Nanobody design review: TusB

The target was sulfurtransferase complex subunit TusB from a Gammaproteobacteria bacterium.

Target sequence: MIHLITSENALTDALEWIRADDQVVLAGKALQALHRIPPTSSPVAIFEDDAAFVPSGNYTTLSMDQWLDALEVSPCRTWS

Starting nanobody, numbered sequentially along the chain: QVQLQESGGGLVQPGGSLRLSCAASGTTIFFNTMGWYRQAPGKERELVASIRVSGSTTYAESVEGRFTISRDNVKNTLYLQMNSLKPEDTAMYYCRDENSGSWGQGTQVTVSS

Folding the sequences together gives this model.
Amino acid sequence: MIHLITSENALTDALEWIRADDQVVLAGKALQALHRIPPTSSPVAIFEDDAAFVPSGNYTTLSMDQWLDALEVSPCRTWS
Amino acid sequence: QVQLQESGGGLVQPGGSLRLSCAASGTTIFFNTMGWYRQAPGKERELVASIRVSGSTTYAESVEGRFTISRDNVKNTLYLQMNSLKPEDTAMYYCRDENSGSWGQGTQVTVSS
């Protein structure tokens, strides 16, 4: 499952539900909380257009094409 | 930087099995099309198997039914399970991230009696 997290408060709610084989994507004001993501074997992803606003760190970038392909085949829960 | 590191190759008798691993860093393989390629001495590198973001797979005709591509999102690792190995499967095997075009260094598989 993919978790799209768009605010800091939404991250607090989502953390109890994220499983080890889930994918985490941060956007919006949730980008300010990147440091709150526990270490995992899979890095956290952010959209490539957002990378200009985020310091270098423990994340990978995701193109819109990759995002759309993933949504076709994986359930996604949005946390706002 | 995308980095791919293959392992699991070796010497095996005909009819044997091996599982190749490709550990990835600098990318999340869940979001990628990933592939296994092989190159025998004096031949061109050829596609063996691929797995798309959807989980859909494609196999070379020569390996279909014997090889299985898979991935582990927790370990960020691509696998190739190779069963019923034949001498003609002898090659250097390479992992590729199709999105970035990055290659691993390769792992040697040798099938001989």

All structures and binding outcomes here come from computed models, and none was measured.

Design 1 made the changes T28→F and F30→L in the nanobody's CDR1. The starting design, the first incumbent, had no reliable placement on the target, so neither old residue had assignable contacts. Predicted affinity decreased. Shifting the aromatic ring along the loop left the placement uncertain, with no contacts to explain the loss.

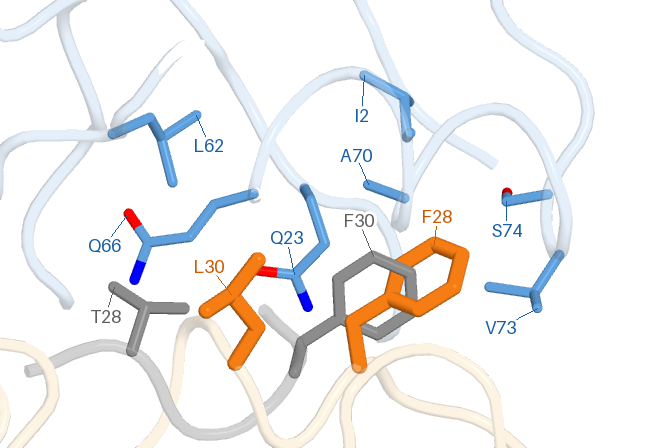
T28→F and F30→L near target I2, Q23 and A70, with old side chains gray, new ones orange and target residues blue. These views use one predicted model apiece and draw its polar contacts as dashes; the text follows the consensus of the predictions, so the two can differ.

Design 2 introduced an acid into CDR1 with T27→D, replacing a threonine that had no known partner. The change was predicted to diminish binding. The nanobody still had no settled position, so the effect of the charge could not be traced.

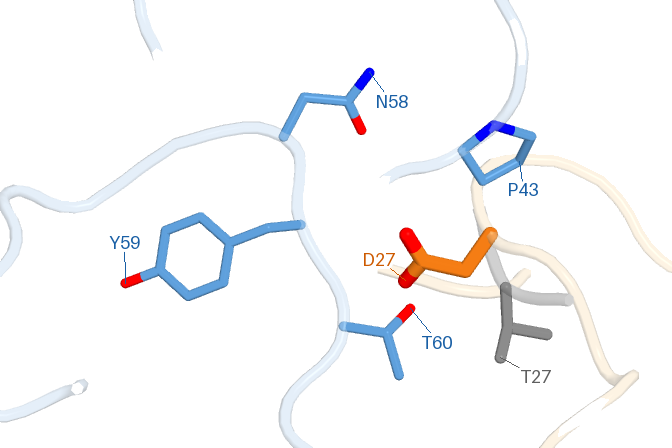
T27→D near target P43, Y59 and T60, with the old binder laid onto the new pose.

Design 3 combined V53→A in CDR2 with N99→I in CDR3, both at positions without established contacts. It was expected to be a weaker binder than the start. Trimming one hydrophobic side chain while adding another produced no dependable complex to interpret.

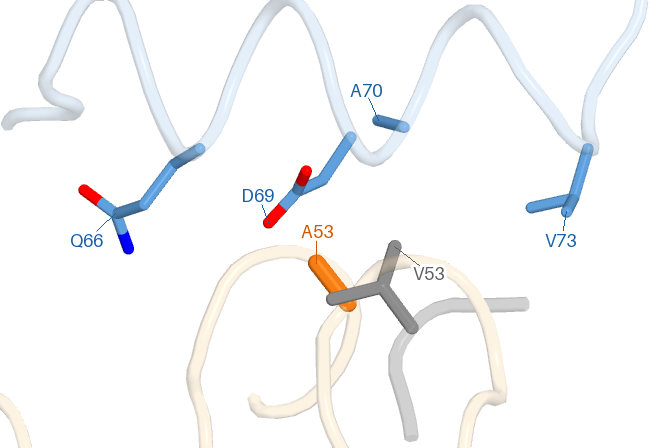
V53→A near target Q66, D69, A70 and V73.

Design 4 paired T27→E with N99→H, replacing small polar residues whose partners were unknown. Predicted affinity fell. The larger side chains did not settle the docking, and the cause stayed unclear.

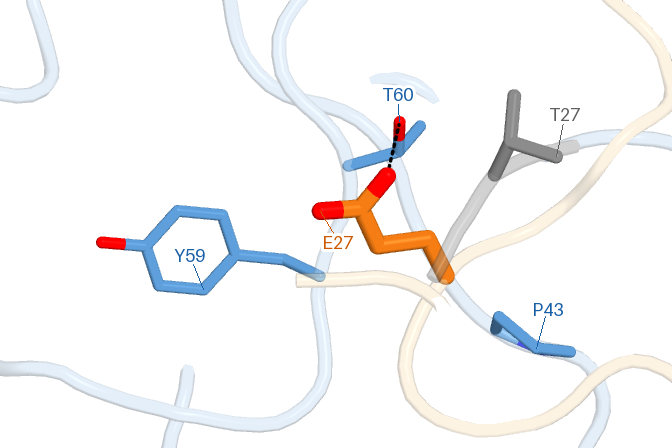
T27→E near target P43, Y59 and T60.

Design 5 made N32→T in CDR1 and V53→P in CDR2, again with no old contacts to go on. The pair was predicted to diminish binding, and the start remained the incumbent. Proline restricts a loop's backbone, but the model was too uncertain to show whether that mattered.

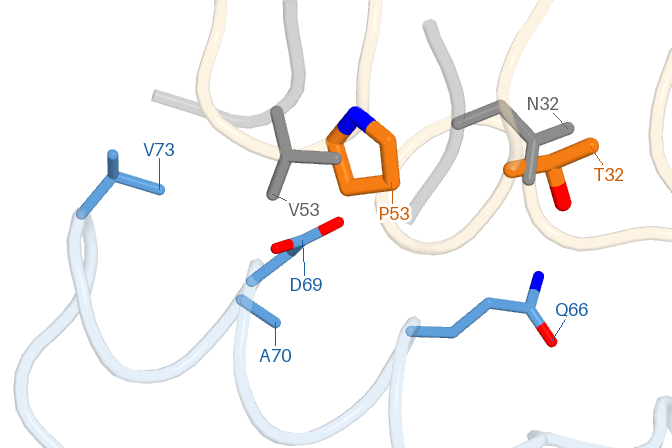
N32→T and V53→P near target Q66, D69, A70 and V73.

Design 6 changed neighbouring CDR2 residues, V53→G and S54→N, neither of which had a defined partner. Predicted affinity increased greatly, and this became the incumbent. The nanobody now took a credible position, with N54 lying against target helix residues D69 and E72 and hydrogen bonding to E72, while G53 grazed target D69 and V73. Asparagine reaches farther than serine and can donate a hydrogen bond to a carboxylate, and glycine may have helped the loop adjust, though this design did not separate the effects.

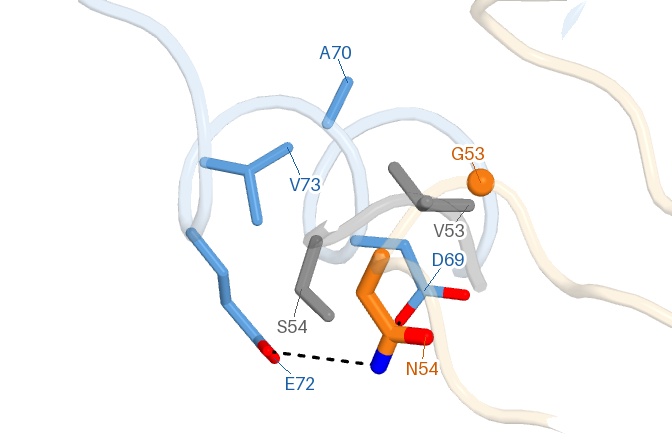
V53→G and S54→N near target D69, E72 and V73.

Design 7 made N54→S and T58→K in CDR2. N54 had engaged target D69 and E72, whereas the binder's T58 had no consistent contact. The result was expected to be a far weaker binder. S54 still rested on target D69 but lost E72, K58 found no lasting partner, and the binder's F30 gained contact with target V73. Losing the bond to E72 was the likeliest cause, although the lysine may have contributed.

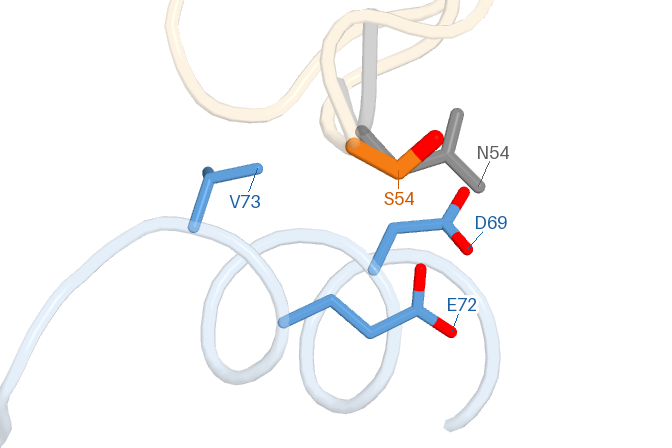
N54→S near target D69, E72 and V73.

Design 8 tested T28→G alone, removing a CDR1 side chain at a position that had hydrogen bonded to target Q23. Predicted affinity was essentially unchanged, and the incumbent kept T28. The glycine only brushed target P43, which suggested that the bond to Q23 was worth little or that its loss was offset.

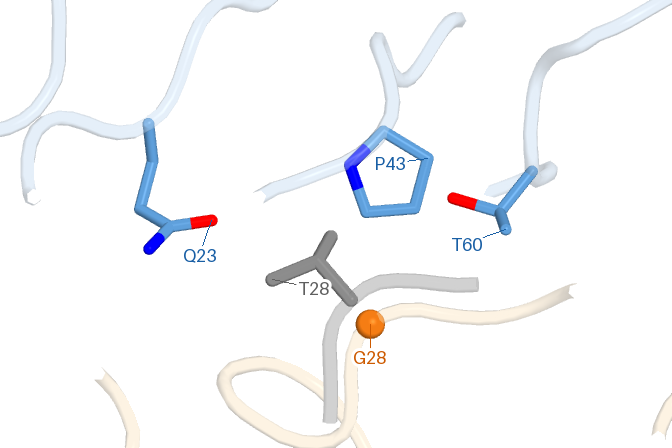
T28→G near target Q23, P43 and T60.

Design 9 combined T27→I, F31→V and G53→R. T27 had lightly touched target P43 and T60, as G53 had target D69 and V73. F31, in CDR1, had nestled among target Q23, V25, A45, L62 and A70, with a backbone hydrogen bond to Q66. Predicted affinity decreased sharply, and the docking became unreliable. Valine was probably too small to cover that largely hydrophobic patch between strands and helix, but the other changes could also have been responsible.

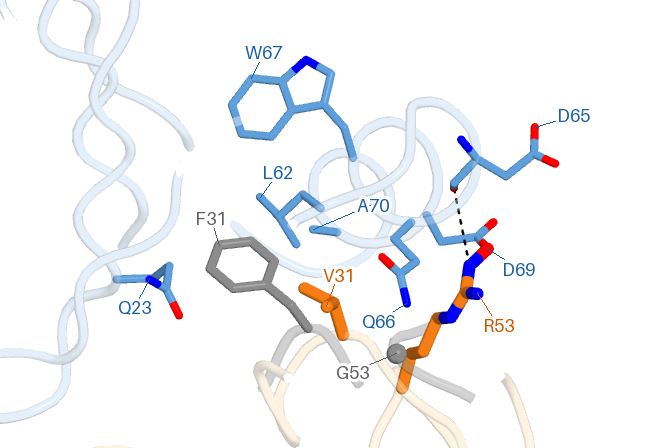
F31→V and G53→R near target Q23, L62, Q66 and D69.

Design 10 replaced both CDR1 phenylalanines through F30→T and F31→L. F30 had lain against target I2, Q23 and A70, beside the patch held by F31. This was predicted to diminish binding severely. No trustworthy complex remained, plausibly because the smaller side chains could not supply the broad nonpolar surface of the adjacent rings.

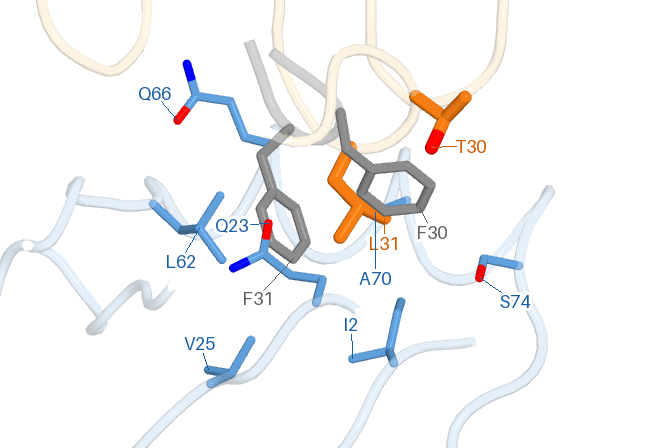
F30→T and F31→L near target I2, Q23, V25, L62 and A70.

Design 11 made F31→L, R52→H and G53→D. F31 had filled the hydrophobic patch, while in CDR2, R52 had formed a salt bridge with target D69 and G53 had sat close to the same acid. A much weaker binder was predicted, with no stable placement. Histidine is shorter than arginine and mostly neutral, and an aspartate could repel target D69, so poorer electrostatics may have compounded the loss of the ring.

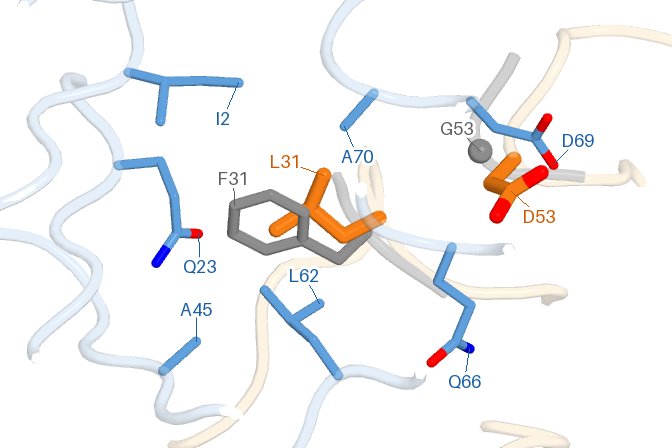
F31→L and G53→D near target Q23, L62, Q66 and D69.

Design 12 made T27→D, T28→K and G53→N. T27 had skimmed target P43 and T60, T28 had bonded to target Q23, and G53 had made only glancing contact with the target helix. Together the changes were predicted to boost binding, and all three passed into the new incumbent.

D27 now rested on target P43, and K28 hydrogen bonded to the backbone of target loop residues A20 and D22. N53 bonded to the backbone of target Q66 and leaned on D69. Meanwhile F30 lost contact with target A70, and F31 with target A45. Lysine's reach and charge plausibly suited the acidic loop, and asparagine added an amide that glycine lacked, but no single change could be credited.

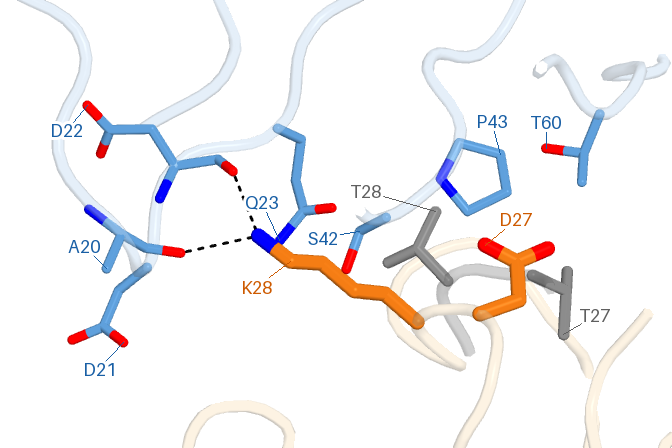
T27→D and T28→K near target A20, D21, D22 and P43.

Design 13 brought together K28→L, R52→H and N54→S. The old residues had held, respectively, the target's A20 and D22 backbone, its D69 carboxylate, and its D69 and E72. Predicted affinity dropped steeply, and the nanobody could no longer be placed with confidence. Each change removed or shortened a hydrogen bond donor, which probably weakened the hold on both the loop and the helix.

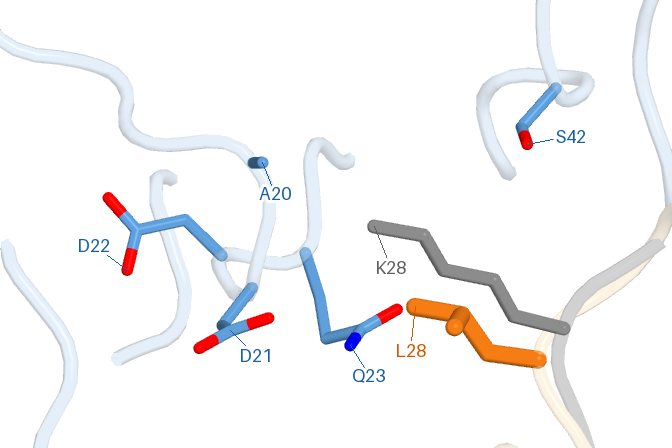
K28→L near target A20, D21 and D22, with the variant laid onto the earlier design's pose.

Design 14 tested G26→L at the start of CDR1, where the glycine had just reached target P43. Predicted binding stayed about level, and the change was not carried forward. Leucine made similarly faint contact with P43, while the binder's K28 picked up target S42. Position 26 appeared to lie at the rim, where extra bulk had little to engage.

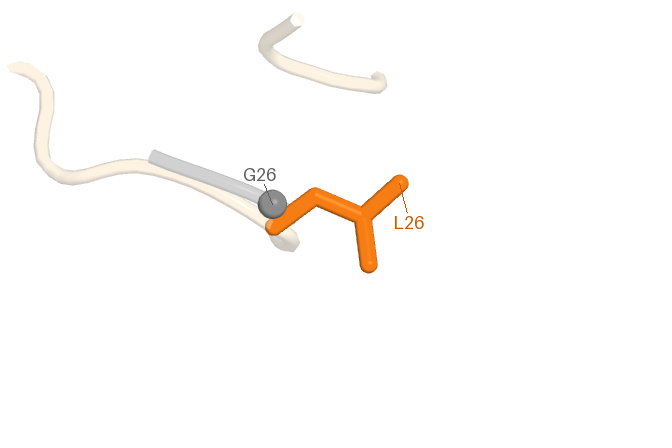
G26→L, with no target residue close enough to be drawn.

Design 15 joined G26→L to R52→N, altering both the glycine near target P43 and the arginine paired with target D69. It was expected to be a far weaker binder, and its docking was uncertain. Because G26→L alone had been neutral, the loss pointed to position 52. A short, uncharged asparagine could not form the salt bridge, which likely anchored CDR2 to the helix.

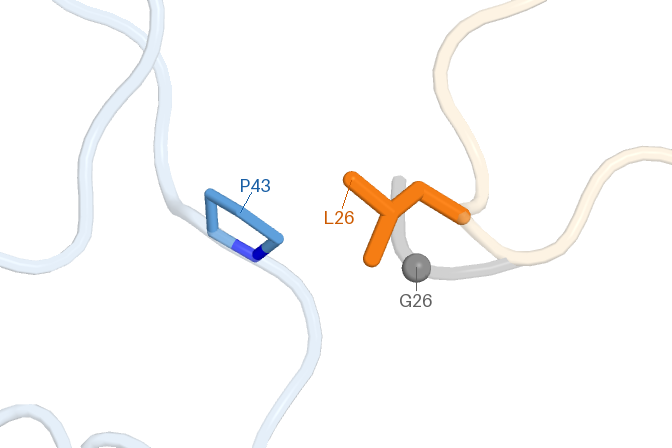
G26→L near target P43, with the variant laid onto the earlier design's pose.

Design 16 made the single change N32→Q, lengthening a CDR1 residue that had hydrogen bonded to target Q66. Predicted affinity increased, making this the incumbent. Q32 bonded to the same partner, so the contacts did not explain the gain. The extra methylene may have let the amide meet Q66 at a more comfortable angle.

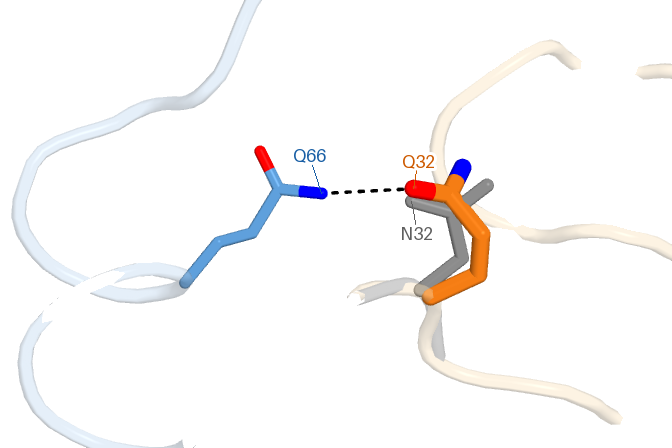
N32→Q beside target Q66.

Design 17 tested N54→T alone, where the asparagine had pressed against target D69 and E72 and bonded to the latter. The change was predicted to diminish binding greatly. Threonine kept the contact with D69 and lost E72, just as serine had in design 7. Both hydroxyl side chains were probably too short to reach the glutamate, and here no second change clouded the comparison.

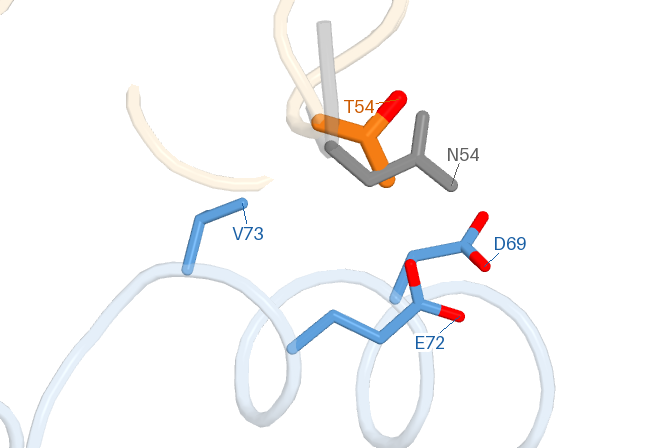
N54→T near target D69, E72 and V73.

Design 18 combined F31→W, N53→R and N99→T. F31 had contacted target Q23, V25, L62 and A70, N53 had lain against target D69, and both, along with N99 in CDR3, had hydrogen bonded to target Q66. A large decrease in predicted affinity followed, leaving no dependable complex. Tryptophan and arginine may have crowded the interface, and threonine may have fallen short of Q66, but their shares could not be separated.

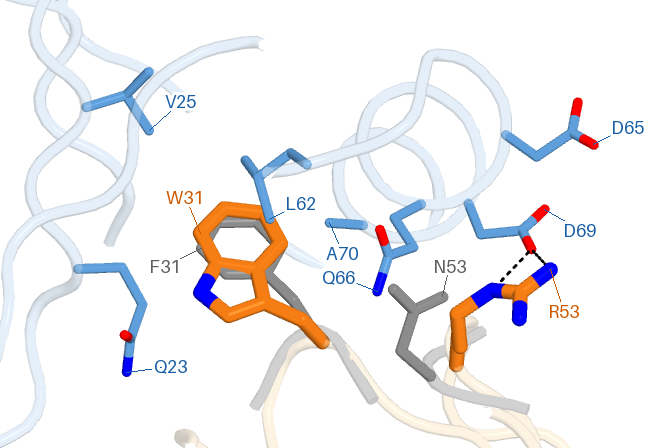
F31→W and N53→R near target V25, L62, Q66 and D69.

Design 19 made D27→I, F31→Y and N53→Y. D27 had rested on target P43, F31 on the hydrophobic patch, and N53 on target Q66 and D69. The design was expected to be a much weaker binder, and it had no clear position on the target. Burying a hydroxyl at position 31 or fitting a ring at 53 could have been costly, though neither was tested alone.

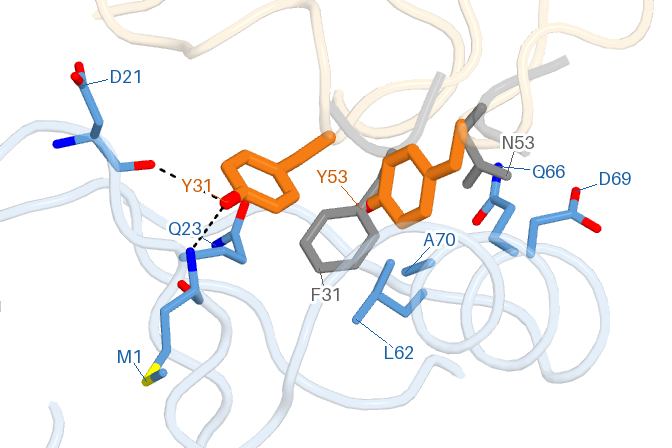
F31→Y and N53→Y near target Q23, L62, Q66 and D69.

Design 16 was the best overall, with a confidently modelled interface and a predicted affinity far above that of the start. It carried T27→D, T28→K, N32→Q, V53→N (by way of glycine) and S54→N.

Final sequence: QVQLQESGGGLVQPGGSLRLSCAASGDKIFFQTMGWYRQAPGKERELVASIRNNGSTTYAESVEGRFTISRDNVKNTLYLQMNSLKPEDTAMYYCRDENSGSWGQGTQVTVSS

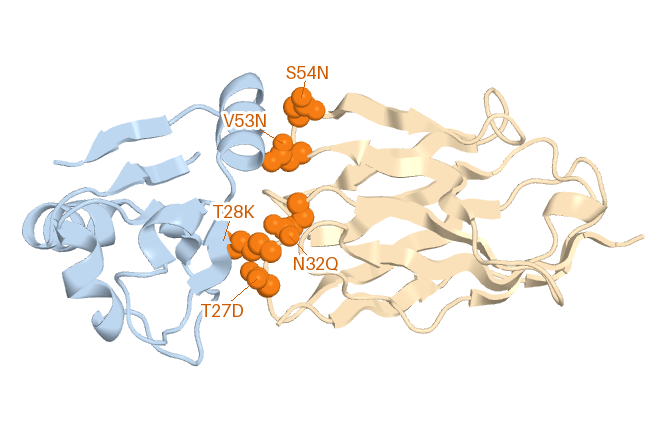
The whole final complex, with the target pale blue, the binder pale orange and side chains that differ from the start as orange spheres.

The predictions favored a binder that covered TusB's hydrophobic patch and offered hydrogen bond donors to the acidic surface around it. In CDR1, that meant F31 against target Q23, V25, L62 and A70, with F30 alongside on target I2 and Q23. Every replacement of F31, smaller or larger, came with a large predicted loss, although always in company with other changes. The clearest evidence lay in CDR2, where the models favored arginine at 52 for the salt bridge to target D69 and asparagine at 54 for the hydrogen bond to target E72.

Around that core, the preferred design gathered the amides Q32, N53 and N99 at target Q66, with only the glutamine's benefit shown in isolation. Its D27 and K28, gained together with N53, met target P43 and the loop from A20 to D22, while leucine at binder position 26 added nothing evident. The predictions argued against removing the positive charge at 52, shortening 54 to serine or threonine, and disturbing the phenylalanine pair. Less certainly, they also disfavored bulky or acidic side chains at binder position 53.